Student: The target is a bacterial DUF5318 domain-containing protein: MQRKPSDQPRAPRPTFGRSKRSQLNVIDYTLAKRALLRDAQAGLQSVNELCDAHPELMRAAKYVGEPTRSDCPVCKKDKLVLLAYVYGDRLKQENGRVWSIDTGMRMAAADPDTCCYVVEVCRSCQWNHLREAFTGRQTATG

The starting binder is a nanobody, numbered sequentially along its chain: QVQLVESGGGLVQAEGSLRLSCLVSGDVFKHSILGWYRQAPGKQREFVARINPWGVTEYADSVRGRFTISKDNSKKTLYLQMGSLQPEDTAVYYCRLLDRGDYWGQGTQVTVSS

Backbone model:
Amino acid sequence: MQRKPSDQPRAPRPTFGRSKRSQLNVIDYTLAKRALLRDAQAGLQSVNELCDAHPELMRAAKYVGEPTRSDCPVCKKDKLVLLAYVYGDRLKQENGRVWSIDTGMRMAAADPDTCCYVVEVCRSCQWNHLREAFTGRQTATG
Amino acid sequence: QVQLVESGGGLVQAEGSLRLSCLVSGDVFKHSILGWYRQAPGKQREFVARINPWGVTEYADSVRGRFTISKDNSKKTLYLQMGSLQPEDTAVYYCRLLDRGDYWGQGTQVTVSS
């Protein structure tokens, strides 16, 4: 099942170097997240199946997770943290590993075949979902 | 140990359809990035389609609109639905799994006749 990525504009982040961020394509997954949570509230999606963060993601959340002010949308008992899930054709053994946001974005900026998926995670209930993706695959010409 | 086994290839007429499957052994399927690649005789292996653990897909321009990647976590199976097939789609199709490693299947032949 596929969902079209959202084209909604989002506010720029102030914390990263401007040249790295301006060279990346950004895809926002807020609408996909809202739809999933709406289905869970309607009983069409099991909540237990949504709170299934991989152990690697849970471990990384403790050590390199970027804190947020957002409450977990499922358990409401903890604040979400952000992590970078990175893959690319040239990453070999590093594919599918989890990093801090800064490191993941640097990896995506360094190689146009590398994609950085920013994932939110609840450390209490293991909710996890994609927030955005950063990639250098596209140039201005196409 | 991760093993990937493709099936569903064969001979098909132009404009026809095929569905490829890739069965993945091991406990890594759900959280992996999965993809299809292909290699025609005398050409380099090329990207076809990719799907991540959250269901986000990406396609090569040459197949967008004709091919659909999907997966079934309970069956640990990756799929490629190929429609509107043309002779240029003739190739060996490979399943690929990316999870702290880079794993390939043996390939399945797809031949599209005019």

Tutor: All structures here, and all verdicts on whether binding rises, falls or holds, are computed rather than measured.

Student: In the first round, how does binder Leu98 to Arg stack up against the starting design?

Tutor: Behind it in predicted binding. In CDR3, Leu98 rests against target Asn95. Arg keeps that contact and reaches target Tyr87 and the Gly88 backbone, but neighboring Arg96 and Arg100 lose hydrogen bonds to the target's backbone, as does binder Asn52 to target Tyr117. Those losses may outweigh the gains.

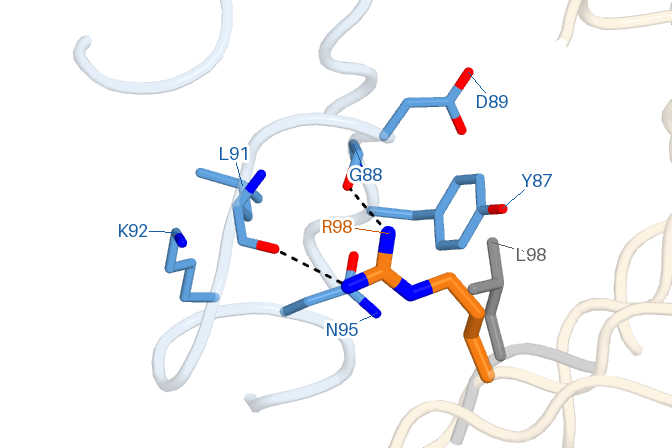
Leu98 to Arg near target Tyr87, Gly88 and Asn95, with the old side chain gray, the new one orange and target residues blue. Here and below, any dashes link polar atoms that lie close in one sampled model; only those that persist from model to model count as bonds in the text.

Student: Binder Arg96 to Ser: keep or toss?

Tutor: Toss; predicted binding worsens. This CDR3 arginine forms a salt bridge and a backbone hydrogen bond with Asp89, in a target loop. Short, neutral Ser holds no steady contact, and the binder shifts, suggesting that the charge pair anchors it.

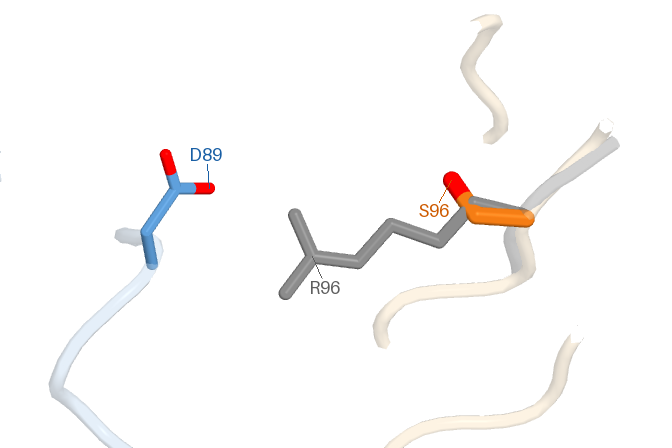
Arg96 to Ser beside target Asp89.

Student: Which direction does binding move with binder Arg100 to Gly?

Tutor: Nowhere; the prediction stays flat, so Arg stays. This CDR3 position loses its salt bridge to target Glu56 and its packing on target Arg97, but keeps a backbone hydrogen bond to target Asn95. The side chain seems dispensable.

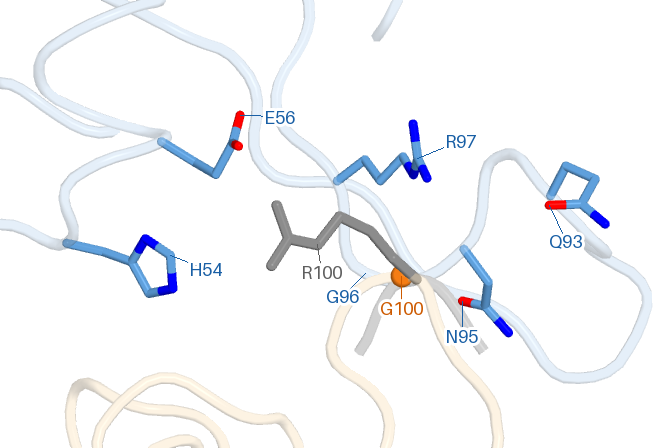
Arg100 to Gly near target Glu56, Asn95 and Arg97.

Student: How does binder Glu58 to Asp compare with the current lead?

Tutor: Roughly level in the model, so it is not adopted. In CDR2, Glu only grazes target Tyr87, and the shorter Asp only grazes target Arg137. Neither acid appears to contribute much.

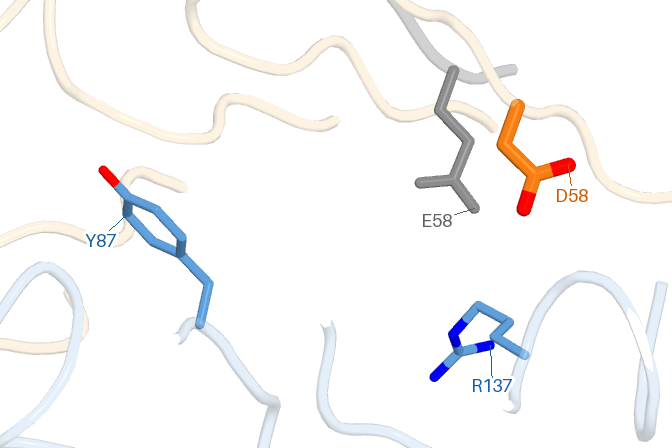
Glu58 to Asp near target Tyr87 and Arg137.

Student: Is binder Asp102 to Leu one to keep?

Tutor: Either way, predicted binding is unaffected, and Asp remains. Both residues at this CDR3 position merely brush target Asp89. The binder shifts, gaining contacts with target Tyr117 and His129 while its Tyr37 and Arg50 let go of Asp89, perhaps an even trade.

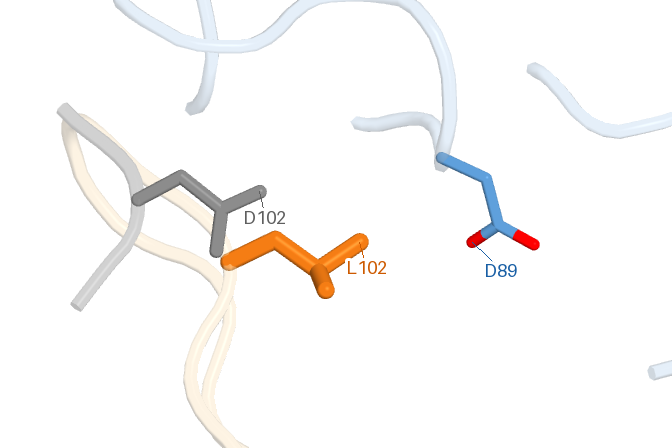
Asp102 to Leu beside target Asp89.

Student: Where does binding go with binder Trp54 to Val plus Arg96 to Tyr?

Tutor: Steeply downward, by prediction. In CDR2, Trp54 covers target strand residues Tyr85, Val119 and Leu130 and hydrogen-bonds to Asn128. Val is much smaller, and Tyr96 lacks the charge that paired with target Asp89. No reliable binding arrangement emerges, and the blame cannot be divided between the mutations.

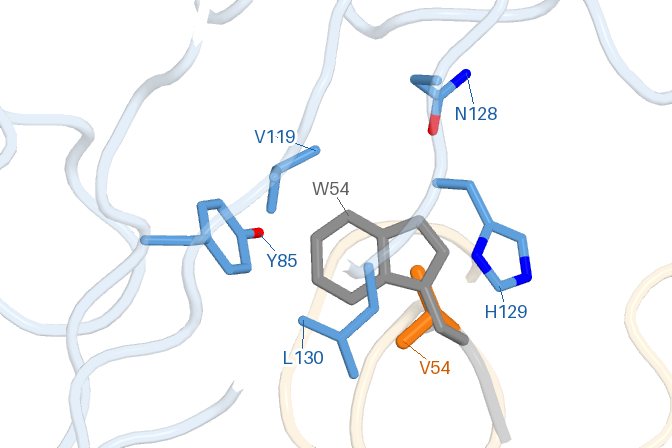
Trp54 to Val, laid onto the earlier design's pose, near target Tyr85, Val119, Asn128 and Leu130.

Student: How does binder Asp99 to Tyr measure up?

Tutor: About even in predicted binding, so the lead stands. In CDR3, Asp hardly reaches target Asn95, whereas Tyr packs against and hydrogen-bonds to target His54. Binder Asn52 loses its hold on target Tyr117, however, which may help cancel the gain.

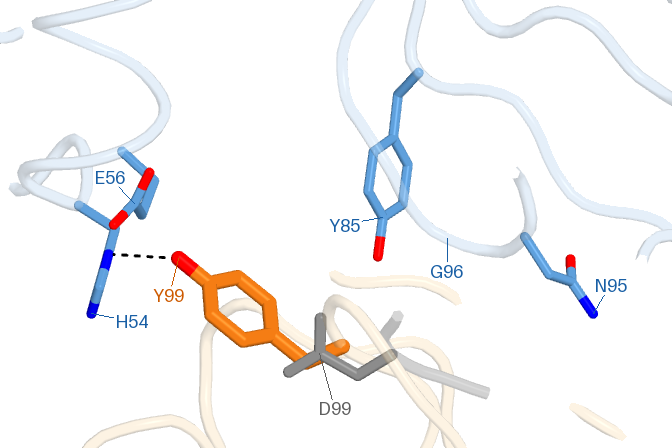
Asp99 to Tyr near target His54 and Asn95.

Student: Keep or toss binder Lys30 to Tyr?

Tutor: Toss; computed binding worsens sharply. Lys30, in CDR1, forms a salt bridge with Asp52 in a target loop. With Tyr, the model cannot place the binder confidently. A bulky, neutral ring may suit this acidic spot poorly.

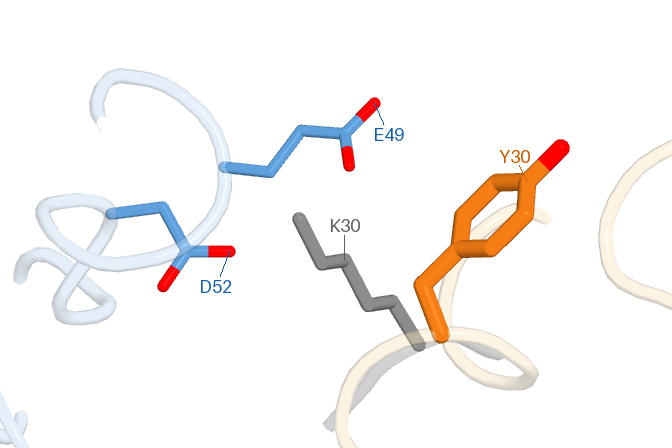
Lys30 to Tyr near target Glu49 and Asp52.

Student: And which way does binding move with binder Lys30 to His?

Tutor: It stays flat in the prediction, and Lys is retained. His replaces the salt bridge with a hydrogen bond to target Asp52. A compact polar partner apparently suffices, so lost charge alone probably does not explain the Tyr result.

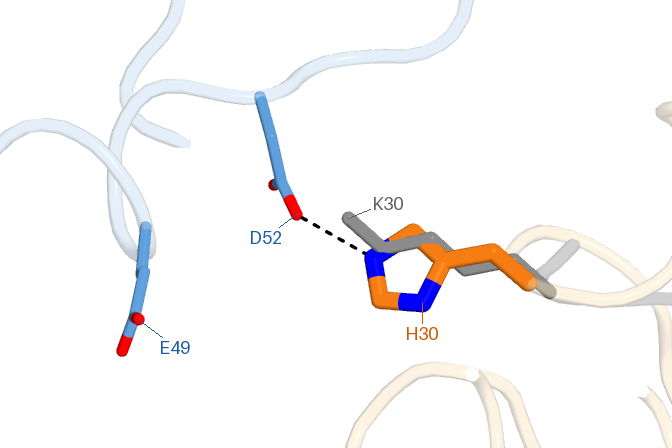
Lys30 to His near target Glu49 and Asp52.

Student: How does binder Ile33 to Leu stack up?

Tutor: Ahead in predicted binding, and it becomes the current lead. Both side chains pack from CDR1 onto Tyr87, on a target strand. The binder shifts, and its Tyr37 and Arg50 release target Asp89. Leu's different branching may sit better against the ring, but the contacts do not explain the gain.

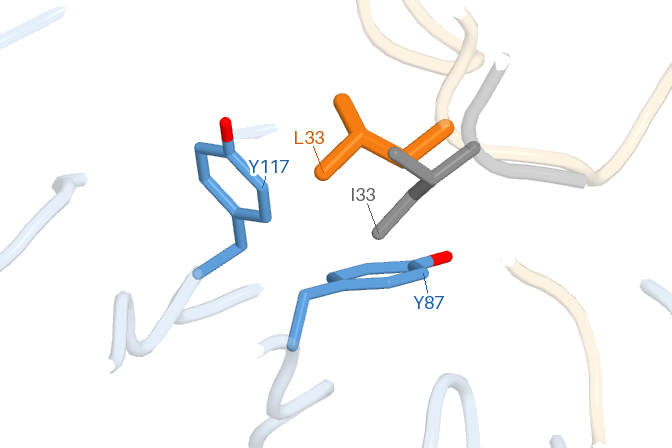
Ile33 to Leu near target Tyr87 and Tyr117.

Student: Binder His31 to Leu with Gly101 to Glu: keep or toss?

Tutor: Toss; modelled binding declines. In CDR1, Leu31 packs on target His54 as His did, and adds a backbone hydrogen bond to target Tyr87. In CDR3, Gly101 lies lightly against target Lys92, Gln93 and Asn95, while Glu makes no lasting contact. Either mutation could be responsible.

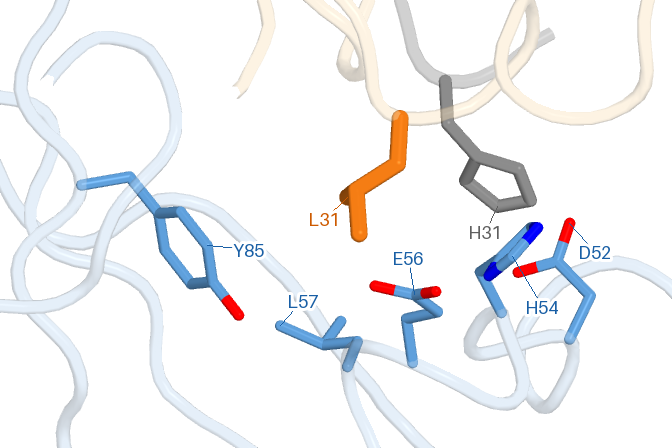
His31 to Leu near target Asp52, His54 and Glu56.

Student: What direction does binding take with binder His31 to Arg?

Tutor: None; it is predicted to hold steady, so the lead is unchanged. Arg preserves the packing on target His54 and adds a hydrogen bond to it, apparently too little to matter alone.

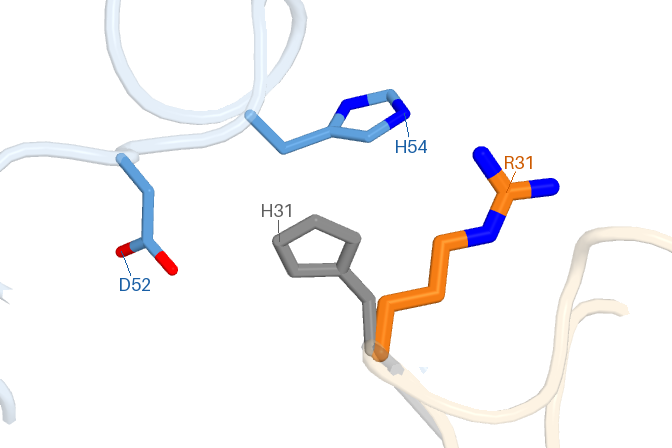
His31 to Arg near target Asp52 and His54.

Student: How does binder His31 to Arg together with Asp99 to Phe compare?

Tutor: It comes out ahead in the prediction, and both mutations carry forward. Arg31 still engages target His54, and now forms a salt bridge with Glu56, on a target helix, plus a backbone hydrogen bond to target Tyr87. Phe99 packs on target Gly96, where Asp made little contact. Since Arg31 alone was level, Phe makes the difference here, perhaps by settling both loops, though it may need Arg31 to do so.

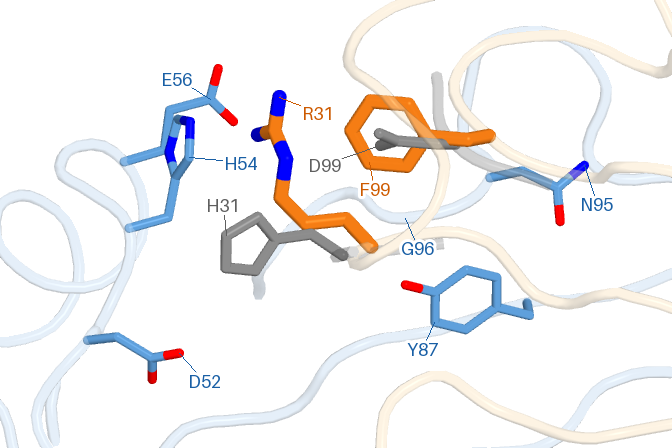
His31 to Arg and Asp99 to Phe near target His54, Glu56, Tyr87 and Gly96.

Student: Should binder Arg96 to Phe be kept or tossed?

Tutor: Tossed; predicted binding falls a long way. The salt bridge to target Asp89 disappears, and Phe finds no stable partner. A new salt bridge from binder Asp102 to target Lys92 does not compensate. As with Ser, the missing positive charge is the likely problem.

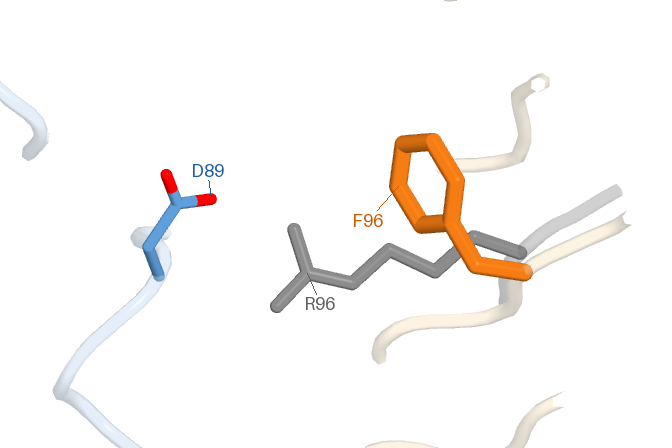
Arg96 to Phe beside target Asp89.

Student: Which way does binder Val56 to Ala move binding?

Tutor: Upward in the model, making this the current lead. Ala, in CDR2, still packs on target Tyr29. Meanwhile binder Trp54 regains a hydrogen bond to target Asn128, lost when Arg31 and Phe99 arrived, and packs on target His129. Binder Leu33 also reaches target Tyr117. The smaller side chain may let its neighbors nestle closer.

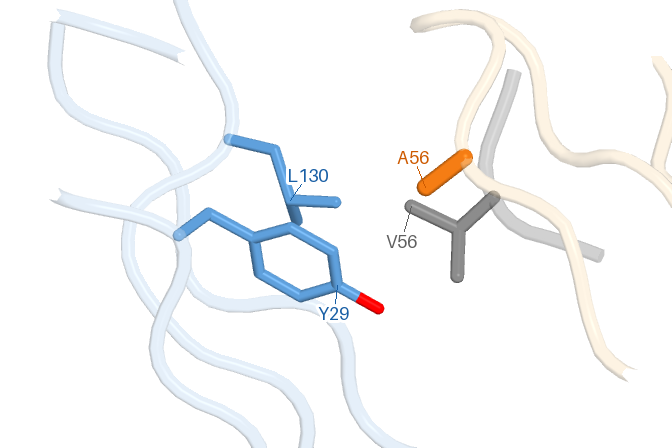
Val56 to Ala near target Tyr29 and Leu130.

Student: How does binder Arg31 to Asp with Gly101 to Gln stack up?

Tutor: Far behind in computed binding. Asp31 gives up the salt bridge to target Glu56, which it could repel, and scarcely meets target His54. Gln101 loses the backbone hydrogen bonds that Gly now makes with target Lys92 and Asn95. The binder shifts, and its Phe99 leaves target Gly96. Both mutations are plausible causes.

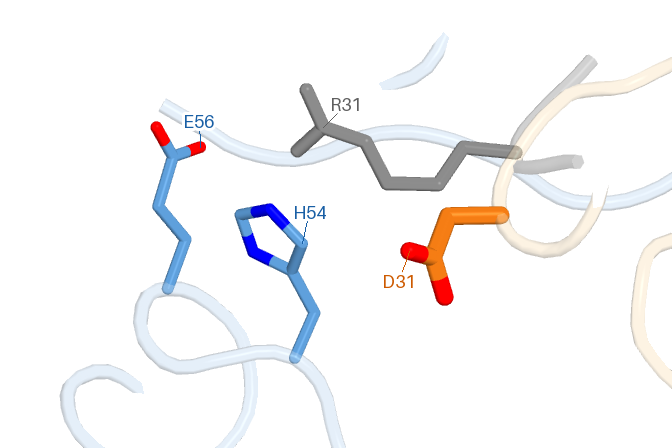
Arg31 to Asp near target His54 and Glu56.

Student: Binder Ser32 to Arg: keep or toss?

Tutor: Toss; expected binding drops heavily. In CDR1, Ser just skims target Tyr87, and Arg just skims target His54. But the binder shifts, and neighboring Arg31 abandons target His54 and Glu56 for Asp52. The long side chain seems to disturb a productive arrangement.

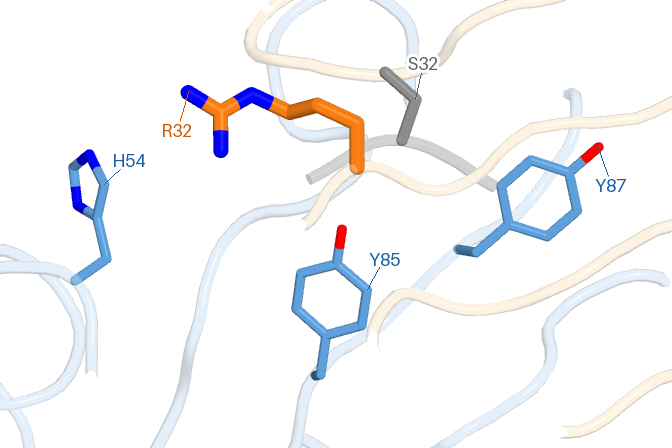
Ser32 to Arg near target His54, Tyr85 and Tyr87.

Student: Which design is best overall?

Tutor: The one carrying Ile33 to Leu, His31 to Arg, Asp99 to Phe and Val56 to Ala. It has a confidently modelled interface and is predicted to bind far better than the start: QVQLVESGGGLVQAEGSLRLSCLVSGDVFKRSLLGWYRQAPGKQREFVARINPWGATEYADSVRGRFTISKDNSKKTLYLQMGSLQPEDTAVYYCRLLFRGDYWGQGTQVTVSS

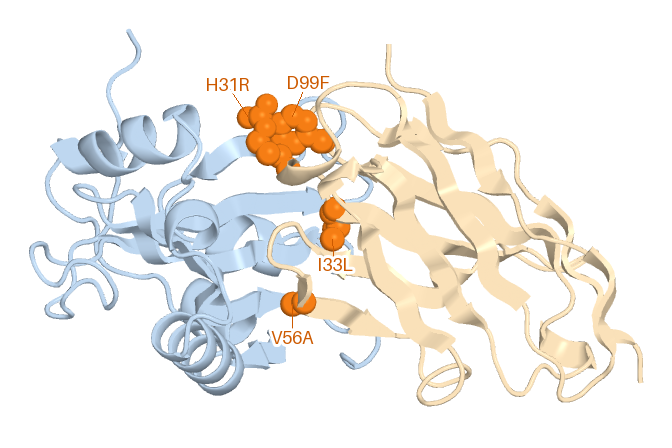
The whole final complex, with the target pale blue, the binder pale orange and side chains that differ from the start as orange spheres.

Student: What does this target want from a binder?

Tutor: The predictions favor positive side chains facing its acids: binder Arg96 at target Asp89, Arg31 at Glu56 and His54, and Lys30 at Asp52, where His also serves. They favor nonpolar packing on its strands: binder Leu33 on target Tyr87 and Tyr117, Trp54 across Tyr85, Val119 and Leu130, and Phe99 on Gly96, with Leu98 against Tyr87 and Asn95. Small residues suit binder positions 32 and 56, and probably 101, where Gly bonds to the target through its backbone. Positions 58, 100 and 102 tolerate the changes tried.

They disfavor losing the charge at binder position 96, Tyr at 30, and Arg at 32 or 98. Shrinking Trp54, putting an acid at 31 and replacing Gly101 also look risky, though each was tried only alongside another mutation.